User: What is the starting design, and how does it sit on Phage shock protein A from Pseudomonadota?

Target sequence: MALITRVSQLFRADVNAVLDRMEEPEILLKQAVRDMEEALTKDDHRVKVIELELKQVASRQSELEQRLGQVTEELDLCFDTGNEALARTLLKRKLESERYLNYLARKQQEFREAGEALKKRIDENRSRLESMRQKAELLAGSENEETQHNSWNEPDFMRQFAVNEDDIELAFLREKQRRTRS

Starting binder: SSRSRRRIRRLREEFEEELEAILKEIEDIEDASDDDDDDDEVEDKLNELVWALFELIADFLVDIIAVSS

Predicted complex (target, then binder):
Amino acid sequence: MALITRVSQLFRADVNAVLDRMEEPEILLKQAVRDMEEALTKDDHRVKVIELELKQVASRQSELEQRLGQVTEELDLCFDTGNEALARTLLKRKLESERYLNYLARKQQEFREAGEALKKRIDENRSRLESMRQKAELLAGSENEETQHNSWNEPDFMRQFAVNEDDIELAFLREKQRRTRS
Amino acid sequence: SSRSRRRIRRLREEFEEELEAILKEIEDIEDASDDDDDDDEVEDKLNELVWALFELIADFLVDIIAVSS
Repeated sequence: MALITRVSQLFRADVNAVLDRMEEPEILLKQAVRDMEEALTKDDHRVKVIELELKQVASRQSELEQRLGQVTEELDLCFDTGNEALARTLLKRKLESERYLNYLARKQQEFREAGEALKKRIDENRSRLESMRQKAELLAGSENEETQHNSWNEPDFMRQFAVNEDDIELAFLREKQRRTRS
Repeated sequence: SSRSRRRIRRLREEFEEELEAILKEIEDIEDASDDDDDDDEVEDKLNELVWALFELIADFLVDIIAVSS
């Protein structure tokens, strides 16, 4: 599910409700930072998938180049001994392997370009996230929410629901403002 | 104060205009894309719009807090 659906539902549903809850803007900003961190984690995973695919292509290229070397030696022998039937069989295999190497070279370039573009986008978005974190700290004095970007094999799953002293203070100030009527 | 409320109203109007522009661009992309499974370009555009949306929200929230303080 795209991150954008969750955010657009929040703001399309009632912009006035967001403005009336302006006592909670630091909580909304922390939530946005969390969602941006999650998007970056997904993009990091995509980079790892691309790197794995590049390793697979490189391994396949190396195997095929080794086989082509062997075929070339066997072709030399076939021509030295006059074995035309075997030479034609080996030439077919050589031509097919060369076409496959060309395909692998194109795939390699496609993966490299995708990986480079994605890495550049990740770097740009890390800068945007850091700017967002600095704004959140300036406005709320909040701790950096370094919670649970990791999988559930982390020792304390409930830590993602933990409330720190900054969260409590912010909630208290918001309740106080709400009760005193602006 | 009434002065803070006027500033908030102006910030809100600017935010809503920019928000609607981003949401419209998202809608236009989704309408054009007919649920095609091979559109990495569409996902990249949507991801960029999501980042722009969060930056807009963050800037708006900063401005609201500054006016309210």

Advisor: It is a 69-residue minibinder with two helices. The first lies against the target's N-terminal stretch, around Ile4, Phe11 and Leu19. The second sets Trp51, Phe54, Leu61 and Ile65 against largely nonpolar target side chains, while its Asp44, Glu55 and Asp59 pair with target Arg121, Arg128 and Lys135. All structures and outcomes here come from computation, not measurement.

User: The first round mutates binder Asp40 to Leu and Glu43 to Met. Which binds more strongly, variant or original?

Advisor: The variant, by a large predicted margin, so it becomes the template, the best design so far. Neither acid has a steady contact. Leu40 now rests against target Glu110 and Ala114, while Met43 finds no lasting partner. The new nonpolar contact may help, but the binder also shifts, and its Glu20 gains a salt bridge to target Arg12.

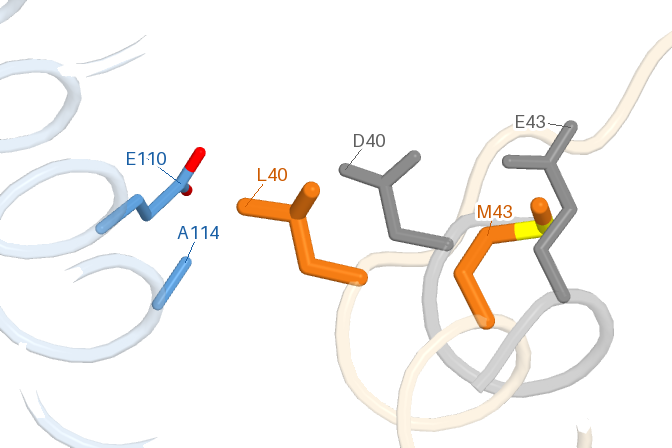
Asp40 to Leu and Glu43 to Met beside target Glu110 and Ala114, with old side chains gray, new ones orange and target residues blue. Each close-up shows one of several predicted models, with close polar atoms joined by dashes; the text counts only contacts that most of the models share.

User: How does binding compare after Glu20 to Asp, Glu30 to Phe and Asp44 to Gln?

Advisor: It is predicted to be worse. Asp20 keeps the salt bridge, but Phe30 trades hydrogen bonds with target Val7 and Ser8 for contact with Ile4. Gln44 gives up pairing with target Arg121 and bonds to Ala114's backbone. The lost polar links may outweigh these gains.

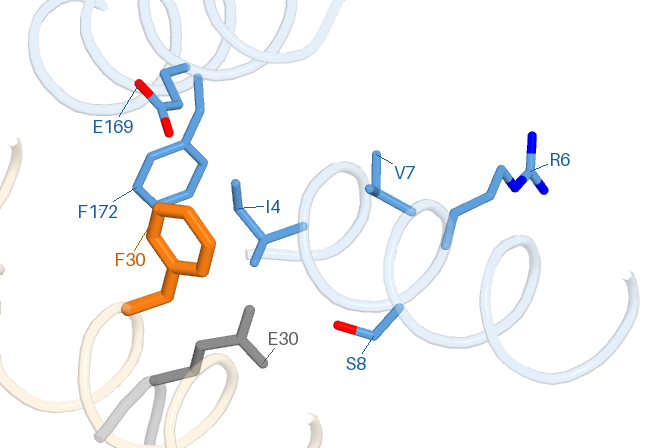
Glu30 to Phe, with target Ile4, Arg6, Val7 and Ser8.

User: Would binding suffer with Arg12 to Phe, Asp44 to Tyr and Val62 to Tyr?

Advisor: Yes, the prediction says so. Phe12 moves from target Leu19 to Phe11, Val15 and Val18. Tyr44 lies against target Ala117 and Arg121 without a salt bridge, and Tyr62 exchanges target Leu29 for Lys135. The binder shifts, perhaps to accommodate the bulky rings.

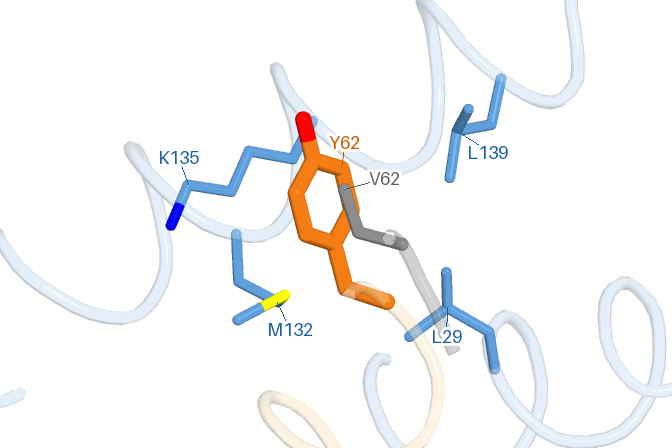
Val62 to Tyr, with target Leu29, Met132, Lys135 and Leu139.

User: Which is stronger, the template or a variant with Glu16 to Gln, Ala52 to Pro and Ala58 to Asn?

Advisor: The template, by far, in the prediction. The variant has no reliable placement, so its contacts cannot be read. Proline at 52 may disrupt the second helix, and Asn58 puts a polar group where alanine meets target Met132. Glu16's replacement cannot be judged separately.

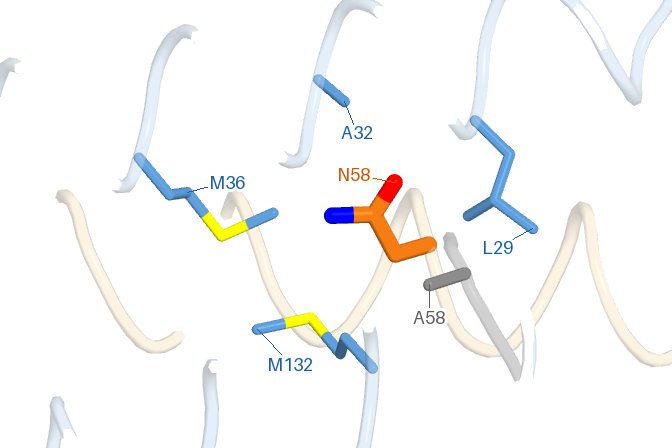
Ala58 to Asn, with target Leu29, Ala32, Met36 and Met132.

User: What follows from Glu16 to Arg, Leu19 to Phe and Phe60 to Tyr?

Advisor: Predicted binding is far worse. Arg16 moves from target Leu19 to Val15, Phe19 spreads from target Val15 onto Phe11 and Val18, and Tyr60 keeps the same partners. The binder shifts and loses its Glu20 salt bridge, but the contacts hardly explain so large a drop.

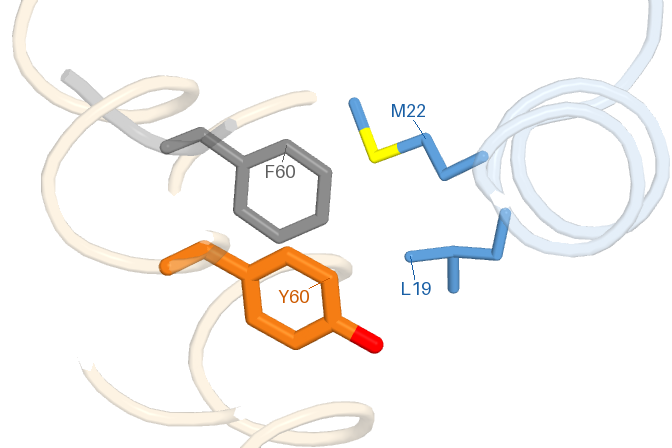
Phe60 to Tyr, with target Leu19 and Met22.

User: Would Leu23 to Gln and Ala52 to Lys hurt binding?

Advisor: Yes, it is expected to weaken. Leu23 lies against target Ser8 and Arg12, whereas Gln23 only grazes Arg12. Lys52 loses alanine's faint contact with target Arg128. Binder Glu20 and Glu27 also lose salt bridges to target Arg12, so leucine may help seat the first helix.

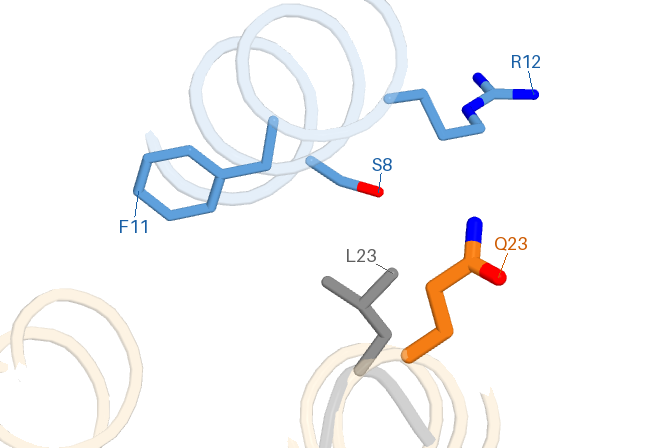
Leu23 to Gln, with target Ser8, Phe11 and Arg12.

User: How do Asp34 to Glu, Asp44 to Leu and Ser68 to Met rank against the template?

Advisor: The variant is predicted to be stronger and becomes the template. Leu44 replaces a salt bridge with packing against target Ala114, Ala117, Leu118 and Arg121. Met68 reaches target Pro25, where serine has no steady partner, and loop position 34 still makes no lasting contact. Added nonpolar coverage at both ends of the second helix is the likely benefit.

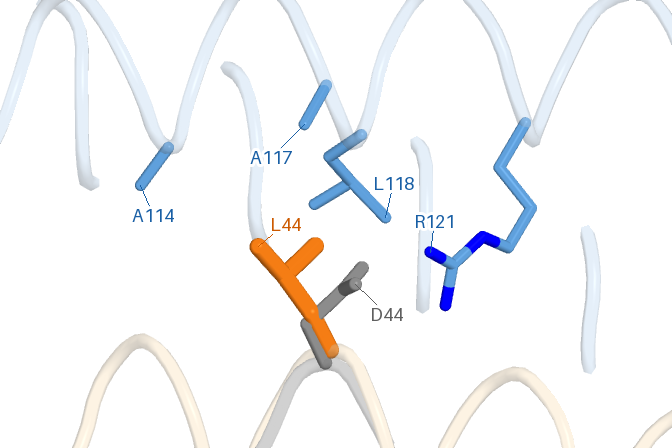
Asp44 to Leu, with target Ala114, Ala117, Leu118 and Arg121.

User: How does the binder fare with Glu27 to Ile and Glu30 to Tyr?

Advisor: Its modelled binding is worse. Ile27 loses glutamate's contact with target Ser8 and salt bridge to Arg12. Tyr30 touches target Leu3 but drops the hydrogen bonds to Val7 and Ser8. As with Phe30, a ring seems a poor substitute for those polar links.

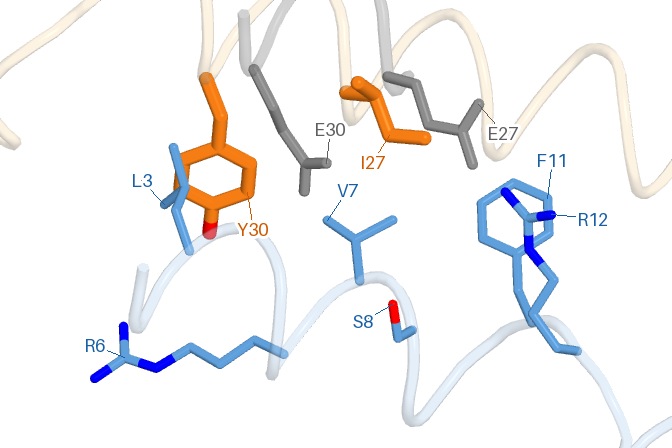
Glu30 to Tyr and Glu27 to Ile, with target Leu3, Val7, Ser8 and Arg12.

User: Would binding suffer from Ile8 to Lys, Leu53 to Tyr and Ile64 to Leu?

Advisor: No, it is predicted to hold about steady, and the template stays. Lys8 loses only a glancing contact with target Met22. Tyr53 keeps target Phe11, adding a bond to its backbone and contact with Val15, while Leu64 adds target Met22 to Pro25. Losses elsewhere, including binder Trp51's bond to target Asp43, may cancel the gains.

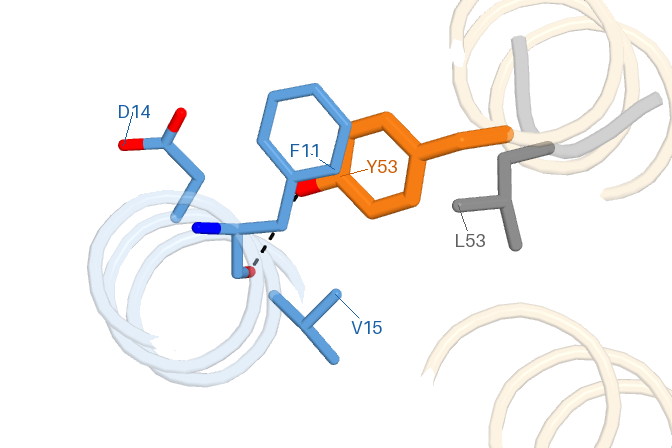
Leu53 to Tyr, with target Phe11, Asp14 and Val15.

User: Which binds more strongly, the template or one with Phe15 to Tyr, Glu48 to Asp and Phe54 to Leu?

Advisor: The variant appears stronger in the prediction and is the new template. Asp48 forms a salt bridge with target Arg121, which glutamate only brushes. Leu54 keeps target Asp35 and Met36 but releases Phe11 and Ala39, while Tyr15 moves from target Val15 and Leu19 onto Phe11. The pose shifts, bringing binder Ser4, Arg5 and Ile8 against the target. Both the charge pair and this repacking could contribute.

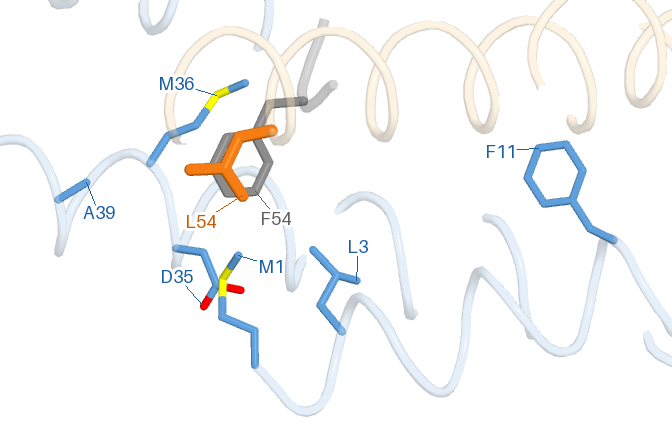
Phe54 to Leu, with target Phe11, Asp35, Met36 and Ala39.

User: How does binding compare after Glu16 to Ile, Asn47 to Tyr and Val62 to Trp?

Advisor: It is computed to be far worse. Ile16 still touches target Phe11. Tyr47 keeps the hydrogen bond to target Asp43 and adds Leu118, Arg121 and Asn125. Trp62, like Tyr62, leaves target Leu29 for Lys135, and several first-helix contacts vanish. Crowding is possible, though the contacts do not establish it.

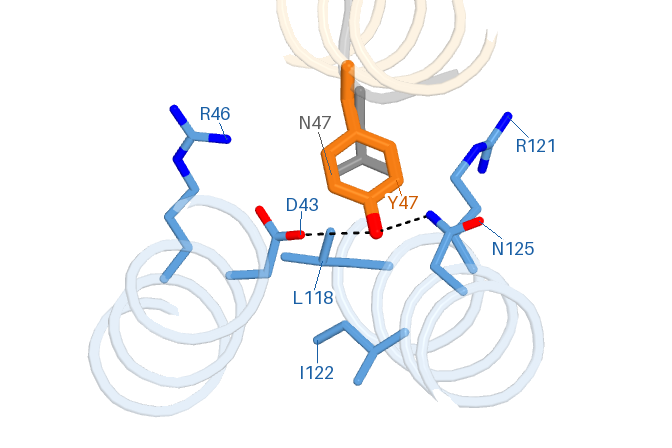
Asn47 to Tyr, with target Asp43, Leu118, Arg121 and Asn125.

User: Would Arg9 to Met, Leu54 to Gln and Ile65 to Val cost binding?

Advisor: Yes, a loss is predicted. Met9 still meets target Val15, and the smaller Val65 keeps isoleucine's partners. Gln54 stays on target Met36 but swaps packing against Asp35 for a bond to its backbone. A polar amide may suit this site less than leucine does.

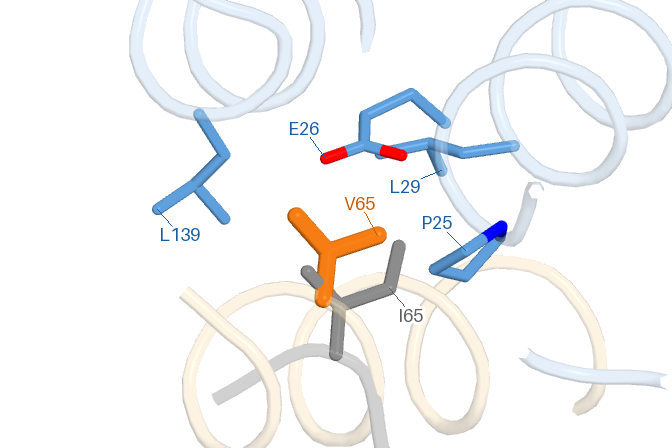
Ile65 to Val, with target Pro25, Glu26, Leu29 and Leu139.

User: Which ranks higher, the template or Glu16 to Arg with Glu55 to Ile?

Advisor: Neither; their predicted binding is about equal, so the template stays. Arg16 moves from target Phe11 to Leu19. Ile55 loses the salt bridge to target Arg128 but still lies against it and adds Met36, which may compensate. Arg16 appears tolerable here, despite its earlier presence in a much weaker variant.

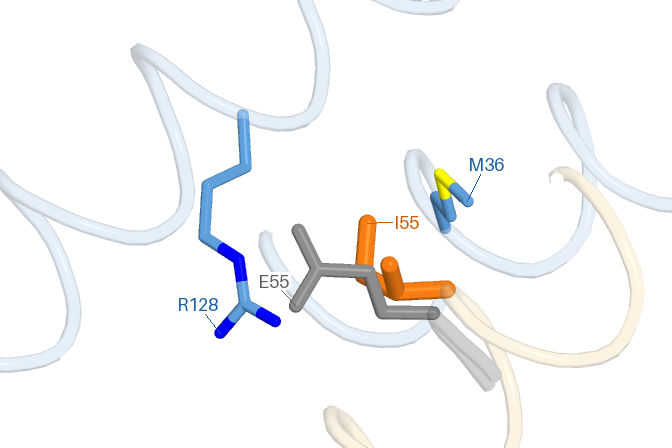
Glu55 to Ile, with target Met36 and Arg128.

User: What happens to binding with Ile8 to Trp, Leu23 to Arg and Val62 to Ser?

Advisor: The prediction is worse. Trp8 keeps target Val15 and trades Leu19 for Leu10 and Val18. Arg23 keeps target Ile4 and bonds to Ser8, but brings positive charge near Arg12. Ser62 abandons target Leu29 and Leu139 for Lys135. Repulsion and lost nonpolar packing are both plausible causes.

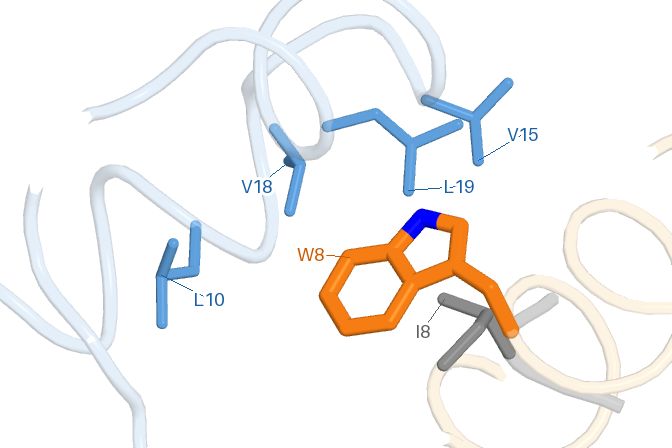
Ile8 to Trp, with target Leu10, Val15, Val18 and Leu19.

User: Would binding suffer with Leu44 to Ile and Trp51 to Met?

Advisor: Yes, it is expected to drop. Ile44 retains only target Leu118, suggesting that shape matters as well as hydrophobicity. Met51 keeps target Met36 and Asn125 but loses Ala39, Leu40, Leu129 and the hydrogen bond to Asp43. Methionine has neither tryptophan's broad ring nor its NH donor.

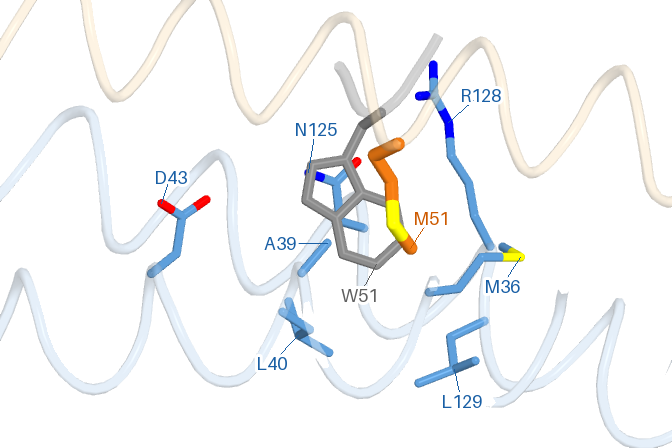
Trp51 to Met, with target Met36, Ala39, Leu40, Asp43, Asn125 and Leu129.

User: Which design is best overall?

Advisor: The template carrying Tyr15, Glu34, Leu40, Met43, Leu44, Asp48, Leu54 and Met68. Its modelled interface is confident, and its predicted binding is far better than the start's.

Final binder: SSRSRRRIRRLREEYEEELEAILKEIEDIEDASEDDDDDLEVMLKLNDLVWALLELIADFLVDIIAVMS

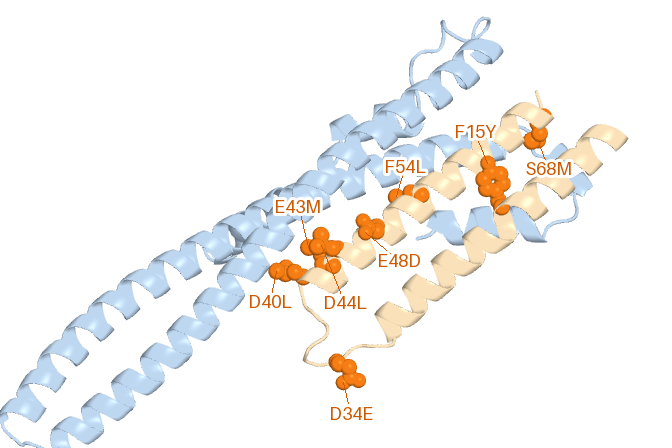
The whole final complex, with the target pale blue, the binder pale orange and side chains that differ from the start as orange spheres.

User: What does this target want from a binder?

Advisor: The predictions favor a long nonpolar face on the second helix, though grouped mutations leave individual effects uncertain. Binder Leu40 and Leu44 cover the patch around target Ala114, Trp51 and Leu54 meet target Met36, and Leu61, Val62, Ile65 and Met68 cover target Pro25, Leu29 and Leu139. Polar partners complete the face: binder Asn47 and Trp51 for target Asp43, and binder Asp48 and Asp59 for target Arg121 and Lys135. On the first helix, binder Tyr15 and Leu19 meet target Phe11, and Leu23 meets target Ile4.

The predictions argue against proline within the second helix, polar replacements at binder positions 23, 54 and 58, and rings at 30. They also favor keeping tryptophan at 51, leucine at 44 and a compact nonpolar side chain at 62.